Scientist: The target is transcription elongation factor S-II from Tubulinosematidae, possibly just one domain of it. The binder is a 63-residue minibinder with two helices.

Target: MDFNTQRNKENDVSKKQTKQEILQQYTTNNDMANKCLRIFFDAIQENLEDGDNHRIASVASNIINSLLKNNLLNDKNLLKSKVLNLKDKNNKSLCKNVYEGSISAEKFVFMSIDEMKSEELKKIESNMQKNILLEMQIPQIKGETDMFQCGKCGKRECSYRQLQTRSADEPMTTFVTCVCGHRWKF

Starting binder: SEEELRRIMEEFMRRLIQIFLALLEFAPIFGEDEEEFRRDYRRYAREEEERYRERLREYRERN

Computed backbone of the complex, before any changes:
């Protein structure tokens, strides 16, 4: 009789799972669903202060399954809107409620843009309609970043500046310059 | 204060980058070309810029 076969508990600390390992448990044969799963996982994780990665993966999986069940996984505008609202630092309550389950995955999938907004966001957008004359002088924003990878040399050593180069009803343009001299804009 | 104004501007910049990167992840999934991607980014960026301008207006009214 082998009395020592059950002494594995002390190694559990070294088996903390990575994001990739956790997400693998929820992957399927649907490549689009698998890619969207990771995107929703990241969206929830980044807007949550101390979320459990296993629960985040479970919630993201439930969102993907609800989208599949309702034939919505191909609605790109809906997917983009849901992800961007989950990431919104001015609407952390949405992400928290979805994570905690007070908003079910199916309810979340069918929520309209207005239903997703917090009272603070609704107030901000109401005031935008009352602002008749918005002066178009937005200060130039510039800095250094490792957010961009240069397409020419592969380095992440870039500088950026943002300018209003069009009329006030156009978005700002970001000019990026790599230390190697390669430049682009978007 | 000057620190509050800088924070408002930095949050706007971070949000624009966040939008850009999120849409970049979706572009290959839906087979979007550069034209579609840029059009979509401009739409979301414009919405975010309108929120930013309102936050600047509220800041000026307090100061």
């Amino acid at each position: 009789m082998d009395f020592n076969t059950q002494r594995n508990k002390e190694n559990d600390v070294s088996k903390k799972q990575t994001k990739q390992e956790i997400l693998q448990q929820y992957t399927t044969n649907n490549d689009m669903a698998n890619k969207c799963l990771r995107i929703f996982f990241d969206a929830i994780q980044e807007n949550l202060e101390d979320g459990d990665n296993h629960r985040i993966a479970s919630v993201a999986s439930n969102i993907i399954n609800s989208l599949l069940k309702n034939n919505l996984l191909n609605d790109k505008n809906l997917l983009k809107s849901k992800v961007l609202n989950l990431k919104d630092k001015n609407n952390k309550s949405l992400c928290k409620n979805v994570y905690e389950g007070s908003i079910s995955a199916e309810k979340f999938v069918f929520m309209s843009i207005d239903e997703m907004k917090s009272e603070e966001l609704k107030k901000i957008e109401s005031n935008m309609q009352k602002n008749i004359l918005l002066e178009m002088q937005i200060p130039q924003i510039k800095g250094e970043t490792d957010m961009f990878q240069c397409g020419k040399c592969g380095k992440r050593e870039c500088s950026y500046r943002q300018l209003q180069t069009r009329s006030a009803d156009e978005p700002m343009t970001t000019f990026v310059t790599c230390v190697c001299g390669h430049r682009w804009k978007f | 204060s000057e620190e509050e104004l800088r924070r408002i501007m930095e949050e706007f910049m971070r949000r624009l980058i966040q939008i850009f990167l999120a849409l970049l992840e979706f572009a290959p999934i839906f087979g979007e070309d550069e034209e579609e991607f840029r059009r979509d980014y401009r739409r979301y960026a414009r919405e975010e810029e309108e929120r930013y301008r309102e936050r600047l207006r509220e800041y000026r009214e307090r100061n």

Where does it sit?

Colleague: Against a helical face that includes target M32, I39, K76, K80 and L84, extending toward target I124 and M128. All structures and outcomes here are computed, and none has experimental confirmation.

Scientist: Can the R42V, R57I variant out-bind the starting design?

Colleague: No, it is predicted to fall far short, with no reliable placement on the target. Both arginines are in helix 2, where R42 has no steady contact and R57 only grazes target N131, so their contacts don't explain it.

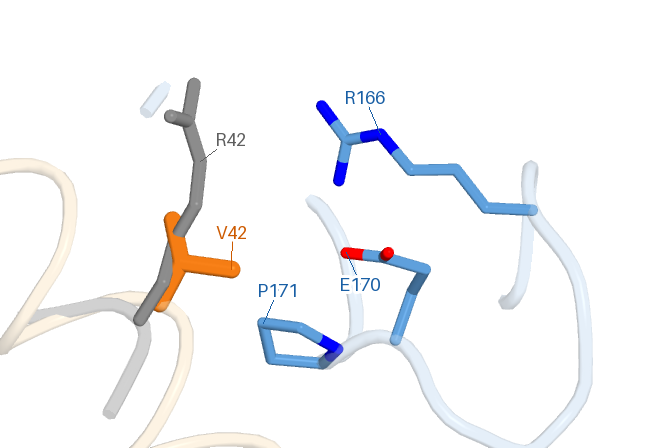
R42V overlaid on the earlier complex near target R166, E170 and P171, with the old side chain gray, the new orange and target residues blue. Throughout, dashed lines are the polar contacts of just the one model drawn; some don't hold up in repeat predictions, and the text doesn't count them.

Scientist: Would you expect E32I with R53H to help the binder engage?

Colleague: No, it should hinder engagement severely, and the complex becomes uncertain. Binder E32, in the loop, forms salt bridges with target K76 and K80, which isoleucine cannot do. That is a plausible cause, though R53, without a steady contact, changes too.

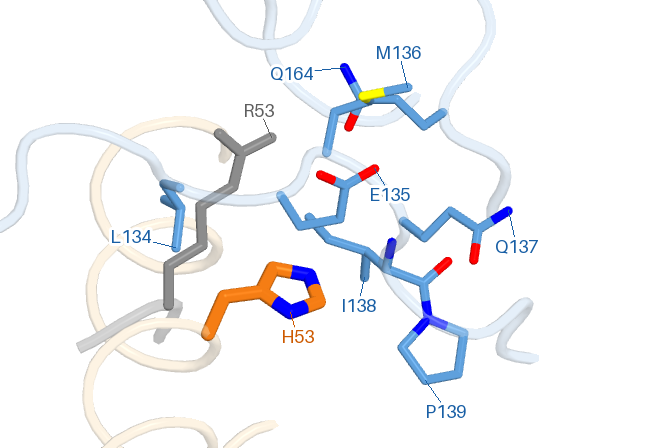
R53H overlaid on the earlier complex, beside target L134 to P139 and Q164.

Scientist: Should F12N with R38A be avoided?

Colleague: Yes, predicted binding drops steeply and no convincing complex forms. Neither binder residue has a steady target contact beforehand, so the cause is unclear.

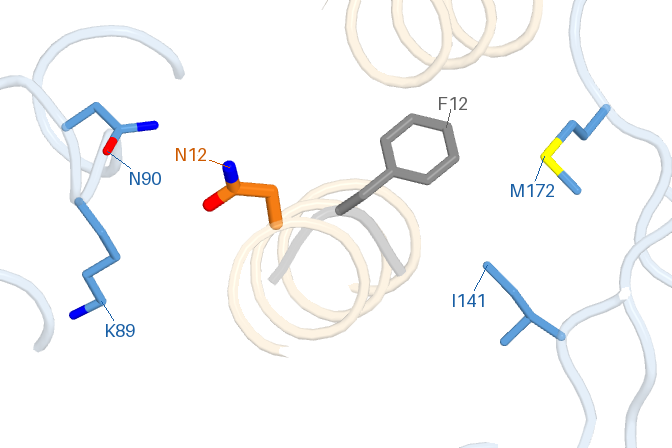
F12N overlaid on the earlier complex, near target K89, N90, I141 and M172.

Scientist: Is the Y52F variant worse at binding than the running best?

Colleague: Yes, far worse in the prediction, and the binder moves. Removing one hydroxyl in helix 2 has an effect the contacts can't explain, since neither ring steadily touches the target.

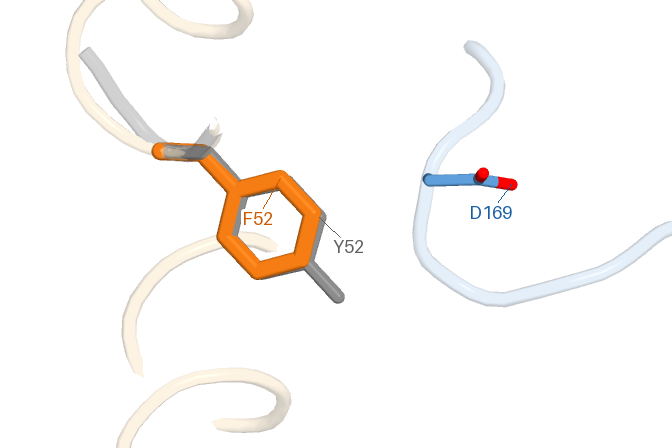
Y52F near target D169, with the old binder overlaid on the new placement.

Scientist: If we introduced L23Y and R57K, should we expect improvement?

Colleague: No, expect a large decline. In helix 1, L23 rests on target K80, and tyrosine reaches L84 too. K57 brushes target M136 as well as N131. The binder is displaced, perhaps by the bulkier ring, though neither mutation is isolated.

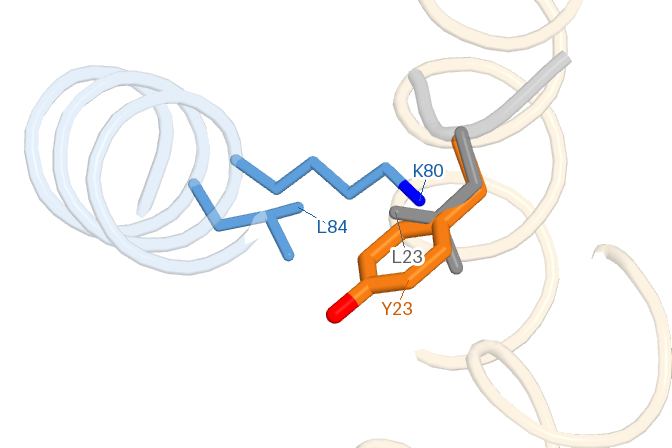
L23Y beside target K80 and L84.

Scientist: Can the F30M variant out-bind the running best?

Colleague: No, it is predicted to fall far short. Binder F30 lies against target M32, N74, K76 and L79. Methionine keeps all but N74 and adds a backbone hydrogen bond to K76, but the binder shifts and its E32 and E36 lose their salt bridges to K76. The rigid ring may hold this end in register.

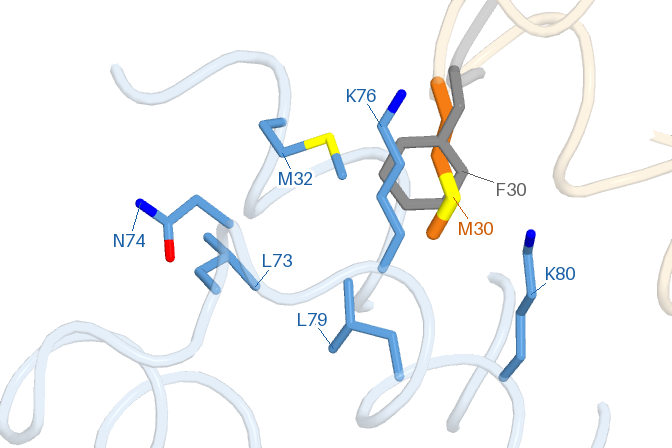
F30M among target M32, L73, N74, K76, L79 and K80.

Scientist: Would you expect R42V with E49I to help?

Colleague: No, it should hinder engagement badly, leaving no dependable placement. Neither helix 2 residue has a steady contact to lose. Both variants containing R42V fare poorly, but it never appears alone.

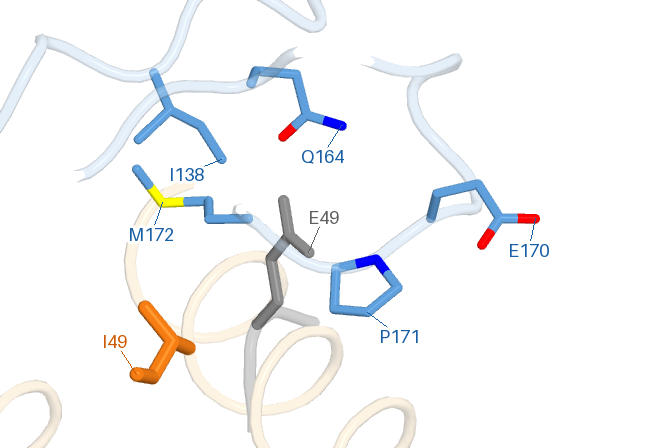
E49I overlaid on the earlier complex, near target I138, Q164, E170, P171 and M172.

Scientist: Should E54A be avoided?

Colleague: No, it boosts predicted binding and becomes the running best. Binder E54 presses against target I124, N127 and M128, which alanine only skims. Elsewhere, binder M9 gains target I141, and M13 gains F148 and T174. Alanine favors helices, and it probably helps to remove a charge from this largely hydrophobic patch.

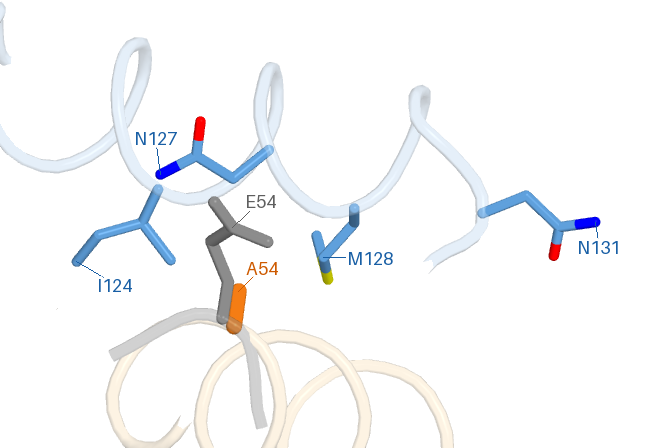
E54A facing target I124, N127, M128 and N131.

Scientist: Is the M9I, R46K variant worse than that running best?

Colleague: No, it is predicted to be about equivalent, and isn't kept. I9 retains target I141 and adds Y160. R46 only brushes target D169 and P171, whereas lysine hydrogen-bonds to the A168 backbone. Binder L16 and E49 gain packing while M13 and I17 lose some, so the changes may cancel.

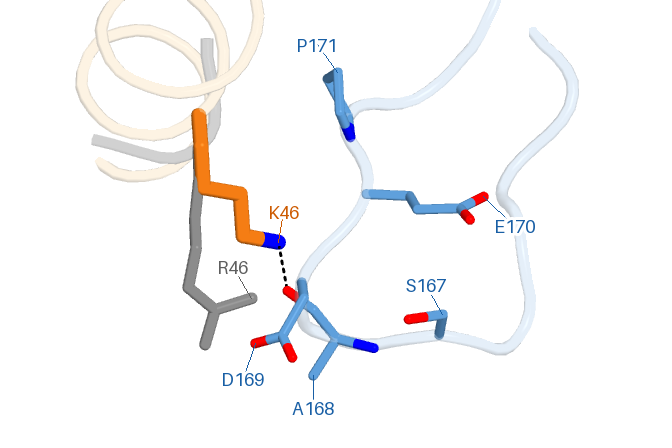
R46K beside target S167 to P171.

Scientist: If we introduced I29V and D40S, should we expect improvement?

Colleague: Yes, improvement is expected, and both join E54A in the running best. The smaller valine still contacts target M32 and K35. Serine replaces aspartate's salt bridge to target K80 with a hydrogen bond, and binder Y44 now leans on that lysine. Shorter side chains may let the helices settle better, but neither mutation earns the credit alone.

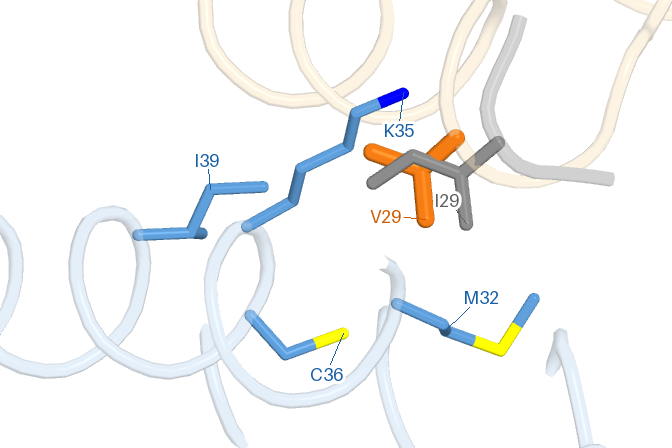
I29V beside target M32, K35, C36 and I39.

Scientist: Can the I19Q, R51T variant out-bind the running best?

Colleague: No, it falls far short in the prediction, with no trustworthy complex. Binder I19 covers target L84, while R51 pairs with target D88 and lies along L121 and I124. Glutamine is polar and threonine short and uncharged, so either could be responsible.

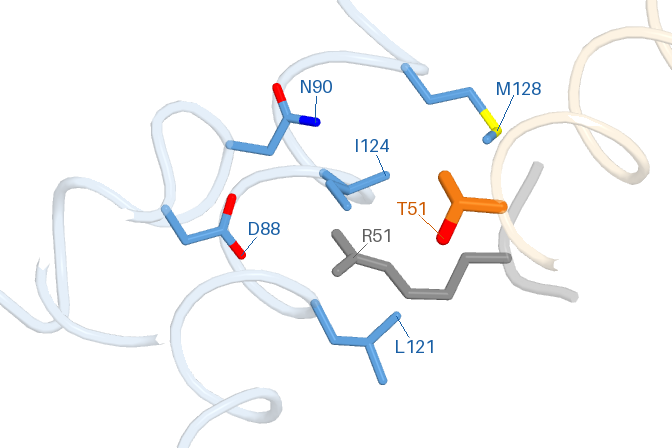
R51T near target D88, N90, L121, I124 and M128.

Scientist: Would you expect F26E with V29I to help?

Colleague: No, it should hinder engagement greatly, and the placement becomes uncertain. Binder F26 nestles among target I39, L79, K80 and V83, a mostly nonpolar setting that is costly for a carboxylate. V29I merely restores the starting residue, so F26E is the likelier cause.

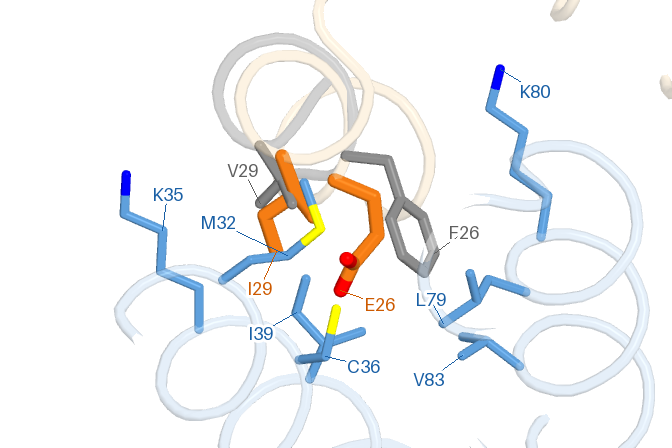
F26E and V29I overlaid on the earlier complex, among target M32, K35, C36, I39, L79, K80 and V83.

Scientist: Should Y44F be avoided?

Colleague: Not necessarily; it's about neutral for predicted binding, and isn't kept. Phenylalanine preserves tyrosine's contacts with target K80 and L84 and adds S81, although binder E32 loses its bridge to K76 and R43 its hydrogen bond to N77. The hydroxyl seems dispensable.

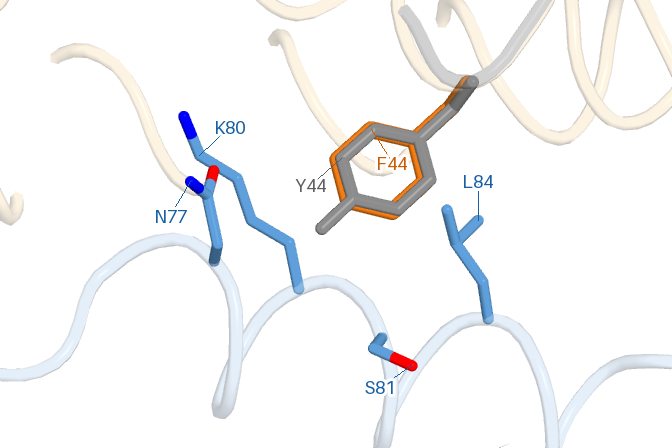
Y44F beside target N77, K80, S81 and L84.

Scientist: Is the Y44Q, R53E variant worse than the running best?

Colleague: Yes, it is predicted to be much worse. Q44 keeps target L84 but loses K80, and E53 gives up arginine's contact with target I138. The binder repositions, breaking the bridge from its R15 to target D88. Losing the ring may matter, but so may the charge reversal.

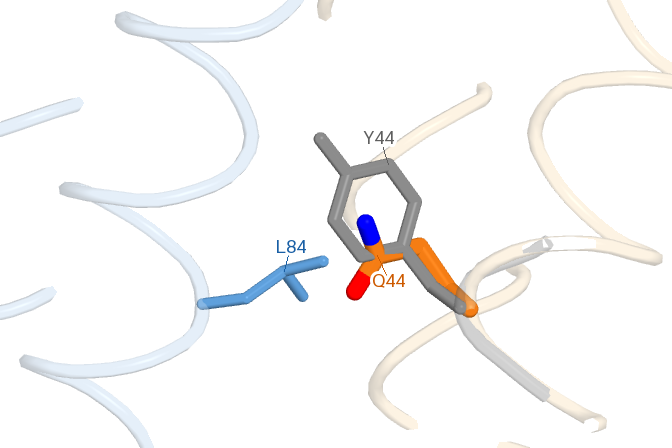
Y44Q near target L84, with the old binder overlaid on the new placement.

Scientist: If we introduced F26Q, should we expect improvement?

Colleague: No, expect a steep decline, with no credible complex. Even an uncharged polar residue can't replace the ring here, which suggests that target I39, L79 and V83 need a hydrophobic partner.

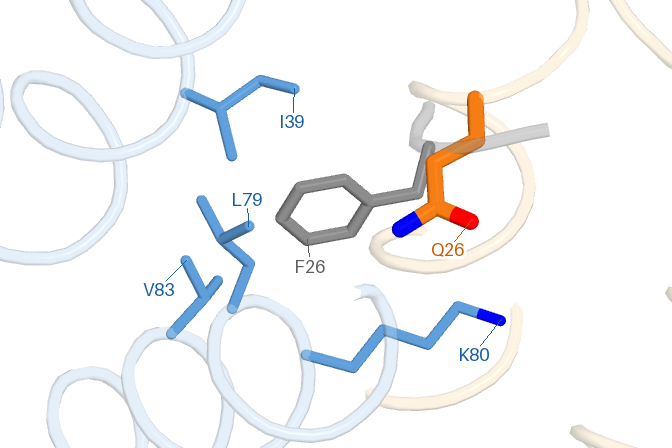
F26Q overlaid on the earlier complex, among target I39, L79, K80 and V83.

Scientist: Can the Q18N, R38Q variant out-bind the running best?

Colleague: No, it is predicted to fall far short. Binder Q18 hydrogen-bonds to target E46 and the K87 backbone, while asparagine, one carbon shorter, hardly reaches either. Binder position 38 has no steady contact either way, so lost reach is the likelier explanation.

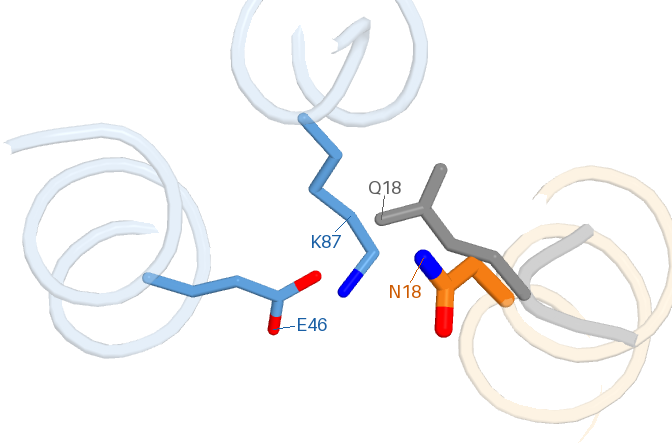
Q18N beside target E46 and K87.

Scientist: Would you expect F30Y with E49R to help?

Colleague: No, it should hinder engagement heavily, and no placement is convincing. Binder F30 sits among target M32, K76, L79 and K80, where a hydroxyl may not fit. But E49R also reverses a charge against target M172, so the cause is unresolved.

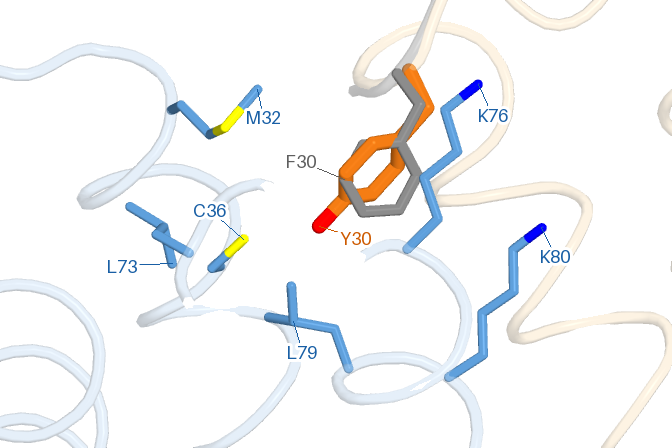
F30Y overlaid on the earlier complex, among target M32, C36, L73, K76, L79 and K80.

Scientist: Should F26Y be avoided?

Colleague: Yes, predicted binding drops, though less than with glutamine. Tyrosine keeps target I39 and V83 but loses L79 and K80, and binder V29 and F30 slip off target M32. The pocket seems to accept a ring but accommodate the hydroxyl poorly.

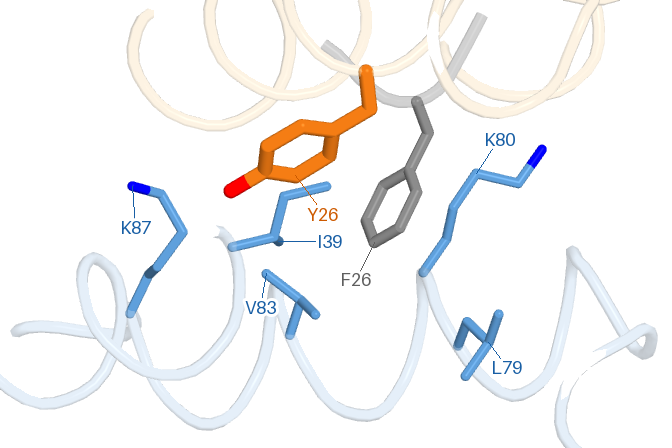
F26Y among target I39, L79, K80, V83 and K87.

Scientist: Which design is best overall?

Colleague: The one carrying I29V, D40S and E54A, which is predicted to bind better than the start, with a confidently modelled interface.

Final binder: SEEELRRIMEEFMRRLIQIFLALLEFAPVFGEDEEEFRRSYRRYAREEEERYRARLREYRERN

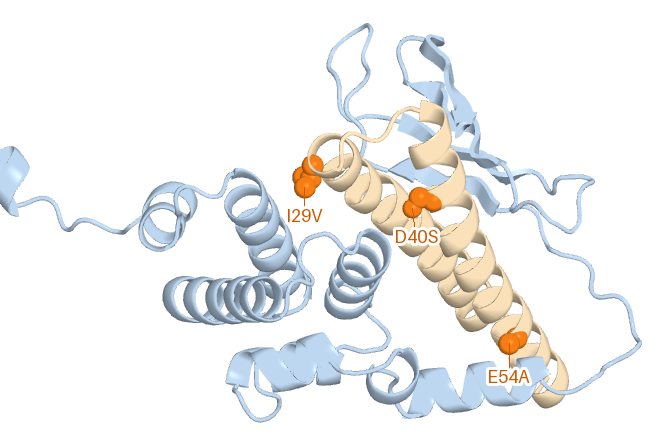
The final complex, with the target pale blue, the binder pale orange and side chains that differ from the start as orange spheres.

Scientist: So what does this target want from a binder?

Colleague: The predictions favor phenylalanine at binder positions 26 and 30, against the patch around target M32, I39, L79 and V83, and a small alanine at 54, facing target I124 and M128. Either phenylalanine or tyrosine suits binder position 44, and V29 with S40 is favored as a pair.

Less directly, because these change only alongside other mutations, the predictions favor keeping binder Q18 long enough to reach target E46 and K87, I19 hydrophobic over L84, E32 acidic beside K76 and K80, and R51 basic beside D88.

They disfavor polar side chains at binder position 26, methionine at 30 and phenylalanine at 52. A residue with no steady target contact is not necessarily free to change.